# Side-chain changes in a minibinder against a DUF559 domain-containing protein

The binder covers a patch of β-strands and adjoining helices and loops, where aromatic and small nonpolar side chains lie among charged, mostly basic ones. This surface belongs to a DUF559 domain-containing protein from Alphaproteobacteria. All structures and binding effects described here are computed predictions, not measurements.

Target sequence: MPIATARTLRKRLTPQEARLWVQLRQLKSRGYHFRRQAPIGRYIVDFVCFGAKIVIEADGGQHGMPDGIAADQQRDAFLRGEGFRVLRFWNSDIDRHFDGVMQTVLDALPPPPVRPD

Starting binder, 64 residues: FSYQKEDRFYQRLAAIGGLSFEQKKAIIRRRAEEKMRKAKSDEDRERYRRMMEQNIAQLREDMQ

Predicted complex (target, then binder):
């Protein structure tokens, strides 16, 4: 049994999560301020951009396991109920189709907000 | 409670030069305490408290 959940333990970034972070932090120059391992309700999400209301999750290798799918569905429903769009990517896609993963992220981002005042 | 509004506040504060970590932390805490005092529900109070903690953690990361 994993300790609590693997996603609630800080500093246990997988190589796929680290790869995503390198690119997501670069989006700050375009007005998208991603945070990693951020609490939203009772969940700690891999990455969030609060301004864009987007959560990004990397899924680690147990694709198709019933326990993992049901837990992900409950977590995603909660996050969507809080107003977030959730993008979940398989680690294999991050490894093998990374340009496509990043294109999906970029396509989901709204235009940056116009600054008031 | 709005995640976008709280993030906008944080980003503006983080961009201010000439303030120490402790000064910015105090500003984050003061804002959150005022928001919690005015909050209309326990749920919103908890959201402000959690967002305060996240903003302080983000500040520590951004200023190191």
């Amino acid at each position: 049994m994993p300790i609590a959940t693997a996603r609630t333990l800080r500093k246990r970034l997988t190589p796929q999560e680290a790869r995503l972070w390198v690119q997501l932090r670069q989006l700050k120059s375009r007005g998208y301020h991603f945070r990693r391992q951020a609490p939203i309700g009772r969940y700690i999400v891999d990455f969030v951009c609060f301004g864009a209301k987007i959560v990004i999750e990397a899924d680690g290798g147990q694709h198709g396991m019933p326990d993992g799918i049901a837990a992900d569905q409950q977590r995603d429903a909660f996050l969507r109920g809080e107003g977030f769009r959730v993008l979940r990517f398989w680690n294999s896609d991050i490894d093998r189709h990374f340009d496509g993963v990043m294109q999906t992220v970029l396509d989901a981002l709204p235009p940056p907000p116009v600054r008031p005042d | 409670f709005s995640y976008q509004k709280e993030d906008r506040f944080y980003q503006r504060l983080a961009a201010i030069g000439g303030l120490s970590f402790e000064q910015k932390k105090a500003i984050i805490r003061r804002r959150a305490e005022e928001k919690m005092r005015k909050a209309k529900s326990d749920e919103d109070r908890e959201r402000y408290r959690r967002m305060m903690e996240q903003n302080i953690a983000q500040l520590r990361e951004d200023m190191q």

The binder docks through helices 1 and 3. Its Asp7, Gln54, Asn55 and Gln58 surround target Arg35, while its Tyr3 rests against target Phe50 and Phe84. Each candidate is built from, and compared with, the incumbent, the best design so far. All changes refer to the binder.

## 1. E53D

Against the starting design, E53D likely wins on predicted binding and is carried forward. It shortens a helix 3 side chain while keeping the charge. Neither residue touches the target consistently, so contacts do not explain the gain.

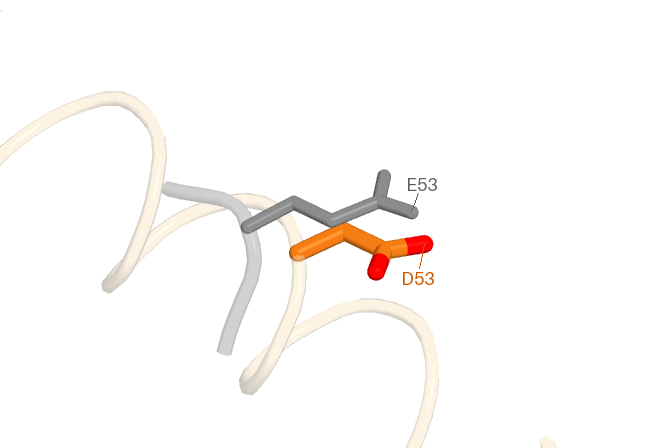
E53D, with the old side chain gray and the new one orange; target residues, otherwise blue, are too distant to draw. Here and below, any dashes link polar atoms that lie close in one sampled model; a bond that most other predictions lack is treated as absent in the text.

## 2. Q54F

Q54F is predicted to make the binder bind better, and it joins the incumbent. On helix 3, Gln54 lies against target Ala38 and Pro39, and Phe54 covers both along with target Arg35. The ring plausibly suits these nonpolar residues and the arginine's hydrocarbon stem. The gain comes despite losses elsewhere, including binder Tyr3's hydrogen bond to target Glu82.

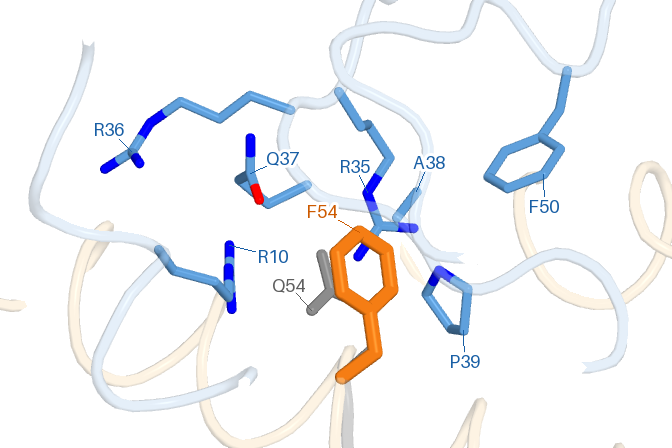
Q54F beside target Arg35, Ala38 and Pro39, with the old binder superposed on the new pose.

## 3. D7H

The computed effect of D7H on binding is strongly unfavorable. Histidine at this helix 1 position still meets target Phe50 but gives up the aspartate's salt bridge to target Arg35. Binder Gln4 also loses its hydrogen bond to the backbone of target Gly51. A mostly neutral ring is probably a poor substitute for a carboxylate beside arginine.

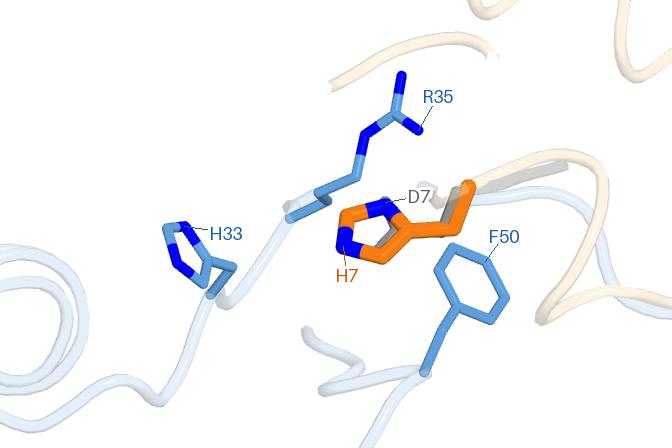
D7H with target His33, Arg35 and Phe50.

## 4. R12E/A57E/D62E

R12E/A57E/D62E likely beats the incumbent on predicted binding, and all three changes are kept. Position 12 on helix 1 and positions 57 and 62 on helix 3 make no persistent target contact, before or after. Elsewhere, binder Arg50 now meets target Arg42, and binder Gln58 hydrogen-bonds to target Arg35. A more negative binder may complement this basic surface, but no single change can be credited.

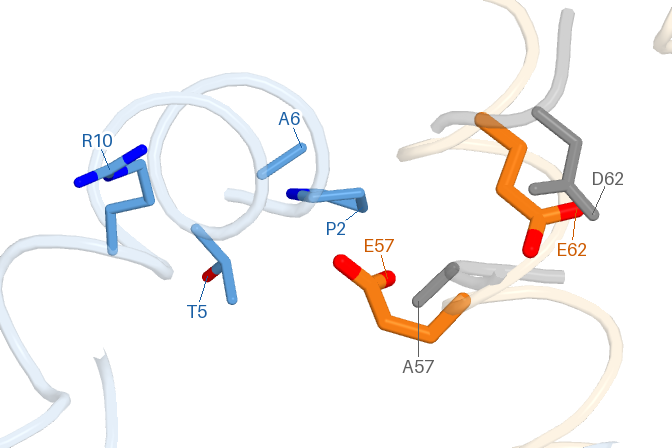
A57E and D62E with target Pro2, Thr5, Ala6 and Arg10.

## 5. Y10D

Y10D is expected to weaken binding. Tyr10 on helix 1 leans against target Arg35, whereas aspartate forms a salt bridge with it, and binder Gln58 loses its hydrogen bond there. Since binder Asp7 already pairs with this arginine, a second acid may be worth less than aromatic cover.

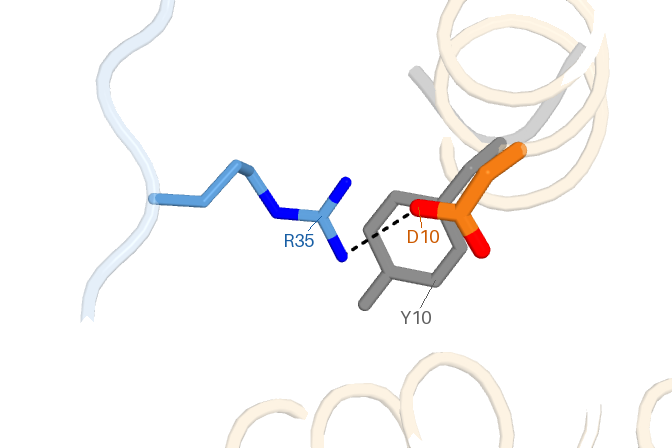
Y10D with target Arg35.

## 6. E61R

The modelled effect of E61R on binding is strongly unfavorable. Glu61, late in helix 3, only grazes target Leu9 and Arg36. Arginine instead sits against target Lys11, bringing positive charges together. Repulsion is a plausible cause, and target Arg35 also loses its packing with binder Tyr10 and its hydrogen bond with binder Gln58.

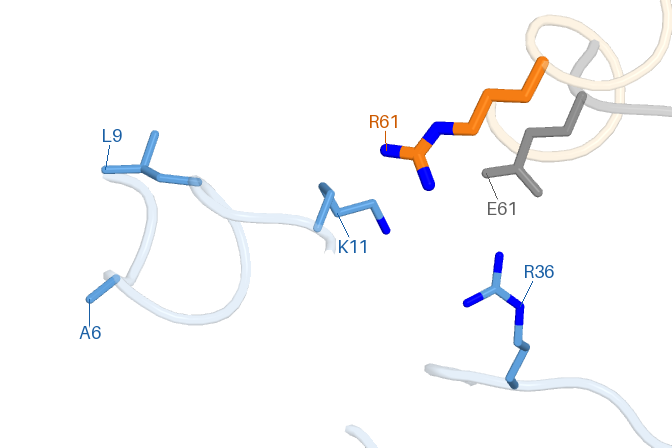
E61R with target Ala6, Leu9, Lys11 and Arg36.

## 7. E57R

Against the incumbent, E57R likely ties on predicted binding and is not adopted. Binder Glu57 has no lasting partner on the target. Arginine hydrogen-bonds to the backbone of target Gln37 but also approaches the like charge of target Arg10, and these effects may cancel.

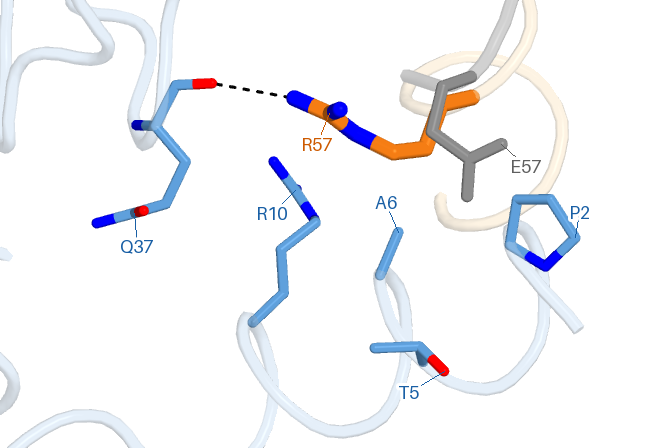
E57R with target Ala6, Arg10 and Gln37.

## 8. Q4F/E57T/E61W

Q4F/E57T/E61W is predicted to make the binder bind worse. On helix 1, Phe4 contacts target Gly51 where glutamine met target Lys53. On helix 3, Thr57 stays unengaged, Trp61 settles against target Leu9, and Gln58 loses its hydrogen bond to target Arg35. The new aromatic contacts apparently fail to compensate, although the cost cannot be assigned to one change.

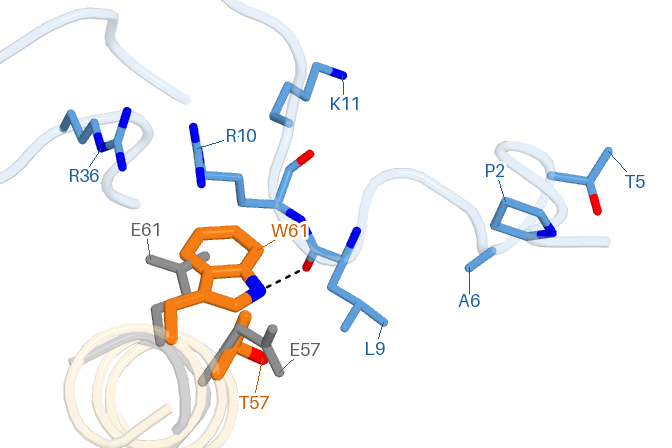
E61W and E57T with target Leu9, Arg10, Lys11 and Arg36.

## 9. Q4D/D7E/Y10T

For Q4D/D7E/Y10T, the computed effect on binding is strongly unfavorable. Binder Asp4 and Glu7 both form salt bridges with target Arg115, and Glu7 preserves the one with target Arg35. However, binder Thr10 lacks the tyrosine's packing, and binder Gln11 and Asn55 lose their hydrogen bonds to target His33 and Arg35, respectively. Extra charge pairs seem a poor exchange for these contacts.

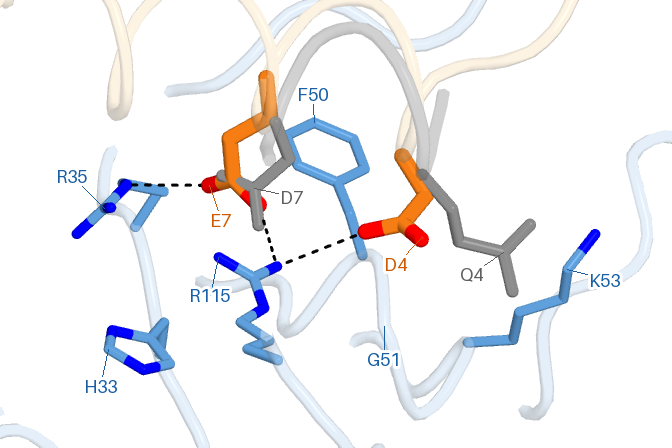
D7E and Q4D with target His33, Arg35, Lys53 and Arg115.

## 10. Y3F/Q4Y/F54M

Y3F/Q4Y/F54M likely loses heavily to the incumbent on predicted binding. The candidate cannot be placed reliably on the target, so its contacts are unknown. In the incumbent, Tyr3 nestles against target Ile40, Phe50 and Phe84 and hydrogen-bonds to the backbone of target Gly41. Removing its hydroxyl or the ring at binder position 54 could matter, as could added bulk at position 4.

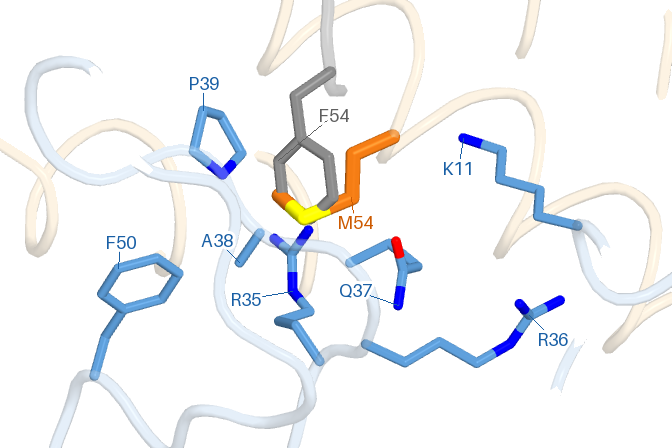
F54M with target Arg35, Ala38, Pro39 and Phe50.

## 11. N55Y

N55Y is expected to reduce binding. Asn55 on helix 3 hydrogen-bonds to target Arg35, whereas tyrosine merely lies against it, and binder Gln58's hydrogen bond to that arginine disappears too. The position appears to suit a compact polar group better than a bulky ring.

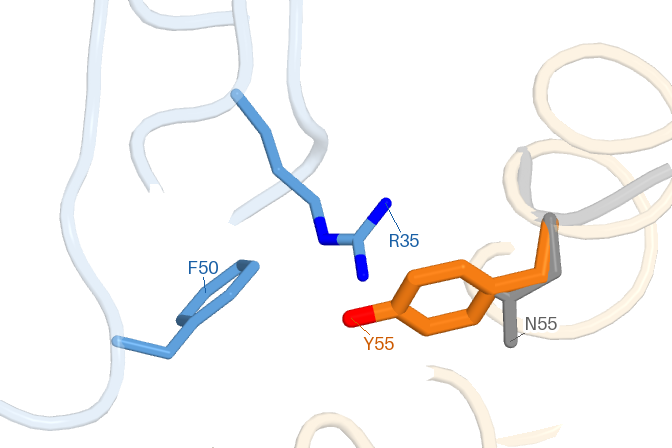
N55Y with target Arg35 and Phe50.

## 12. F54W

The predicted effect of F54W on binding is unfavorable. Tryptophan keeps the phenylalanine's partners, extends to target Gln37 and Phe50, and hydrogen-bonds to the target backbone at Arg36 and Gln37. Meanwhile, binder Gln11 loses its hydrogen bond to target His33. The larger ring may disturb the seating of helix 1, but the contacts do not clearly explain the decline.

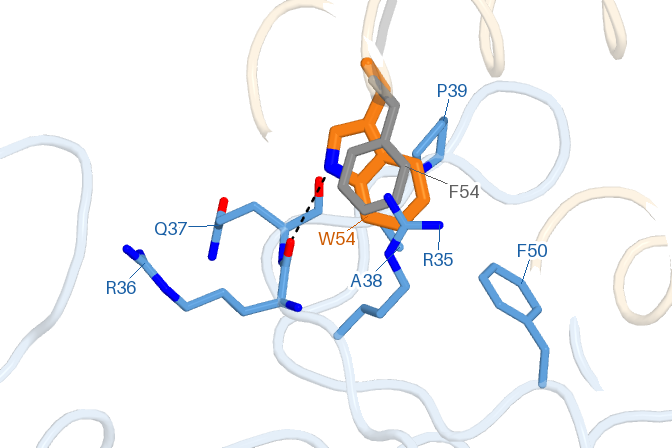
F54W with target Arg35 through Pro39 and Phe50.

## 13. D7E

Against the incumbent, D7E likely ties on predicted binding, so Asp7 stays. Glutamate retains the salt bridge to target Arg35 and the contact with target Phe50. Together with D7H, this suggests that charge matters more than length here. It also indicates that D7E alone does not account for the loss in candidate 9.

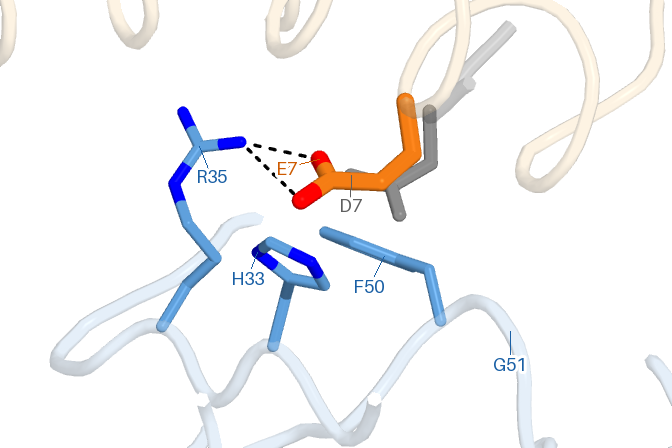
D7E with target His33, Arg35, Phe50 and Gly51.

## 14. D7H/F54W/N55Y

D7H/F54W/N55Y is predicted to make binding far worse. No dependable docking arrangement emerges from which to read contacts. Each change is unfavorable alone, and all replace neighbors of target Arg35, so together they probably disrupt the site that receives it.

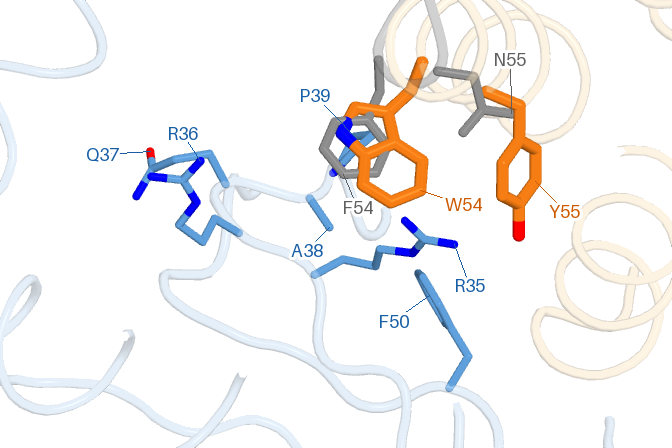
F54W and N55Y with target Arg35 through Pro39 and Phe50.

## 15. E57Q

The computed effect of E57Q on binding is essentially null, and Glu57 remains. Glutamine removes the negative charge and gains contact with target Arg10. Acidic, basic and neutral residues thus fare similarly at binder position 57, suggesting that its charge matters little alone.

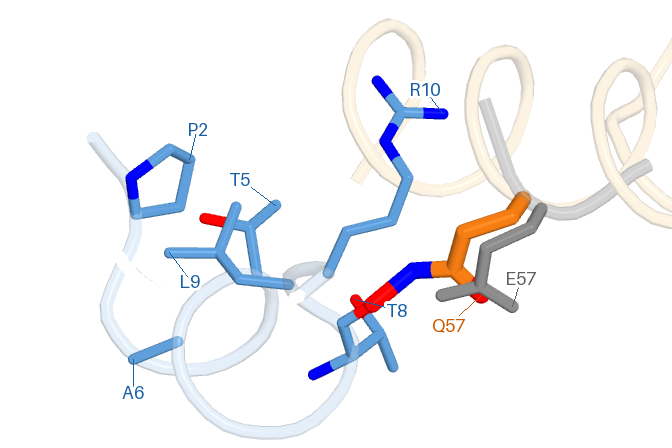
E57Q with target Thr5, Ala6, Leu9 and Arg10.

## 16. Q11R/R47E/F54D

Q11R/R47E/F54D likely falls far behind the incumbent on predicted binding. Binder Arg11 touches target His33 without the former hydrogen bond, and Glu47 on helix 3 forfeits the salt bridge to target Glu82. Binder Asp54 leaves target Ala38 and Pro39 and scarcely reaches target Arg35. The binder shifts, and its Tyr10 and Arg50 lose packing. The causes cannot be separated, but added acids do not appear to help everywhere.

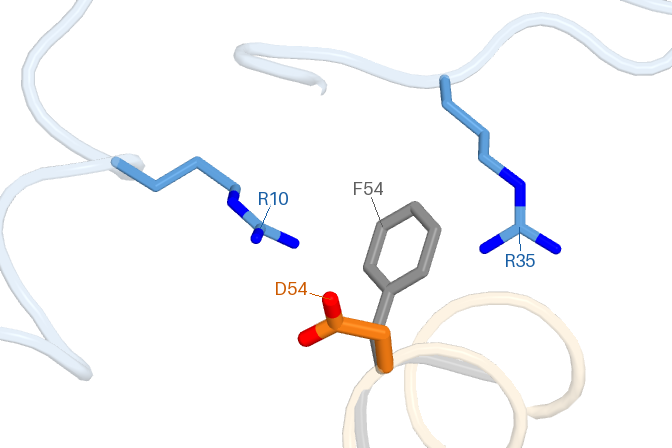
F54D with target Arg10 and Arg35, with the old binder superposed on the new pose.

## 17. D53E

D53E is expected to leave binding about the same, so Asp53 stays. Neither residue engages the target steadily, although binder Arg50 loses contact with target Arg42. Because this reverses candidate 1 without a clear penalty, that earlier gain may depend on the surrounding sequence or reflect variation between predictions.

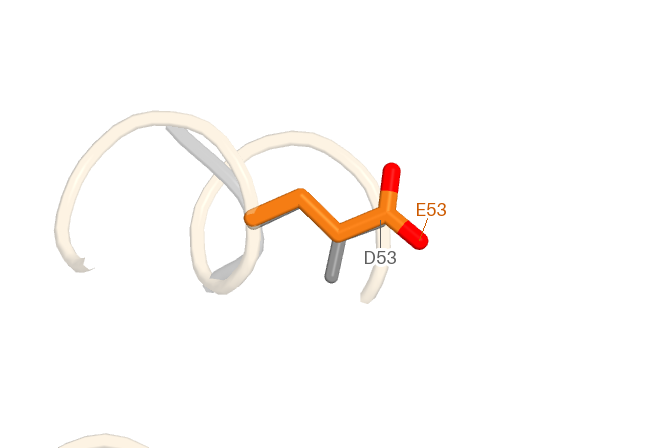
D53E, with no target residue near enough to draw.

## The resulting design and the target's preferences

The best design is candidate 4, carrying R12E/E53D/Q54F/A57E/D62E. It is predicted to bind far better than the start, with a confidently modelled interface.

Final sequence: FSYQKEDRFYQELAAIGGLSFEQKKAIIRRRAEEKMRKAKSDEDRERYRRMMDFNIEQLREEMQ

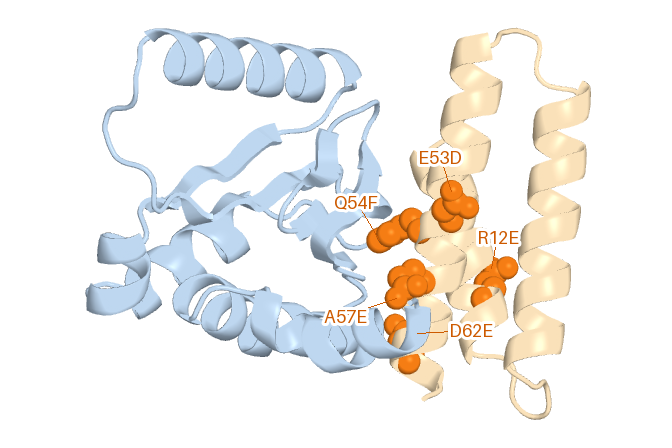
The final complex, with the target pale blue, the binder pale orange and side chains that differ from the start as orange spheres.

The predictions favor a binder that surrounds target Arg35 with mixed chemistry: either acid at position 7, tyrosine at 10, hydrogen-bonding amides at 55 and 58, and phenylalanine at 54, which also covers target Ala38 and Pro39. Around this center, the favored design keeps binder Tyr3 against target Ile40, Phe50 and Phe84, and binder Gln11, Arg47 and Arg50 bonded to target His33, Glu82 and the Gly41 backbone, respectively. None of these outer positions is tested alone.

Binder position 53 accepts either acid, position 57 tolerates varied polar residues, and negative charge outside the contact area may help. The predictions disfavor removing the acid at binder position 7, substituting aspartate at 10, enlarging 54 or 55, and placing arginine at 61 near target Lys11. Added contacts tend not to pay when they cost existing hydrogen bonds to target Arg35 or His33.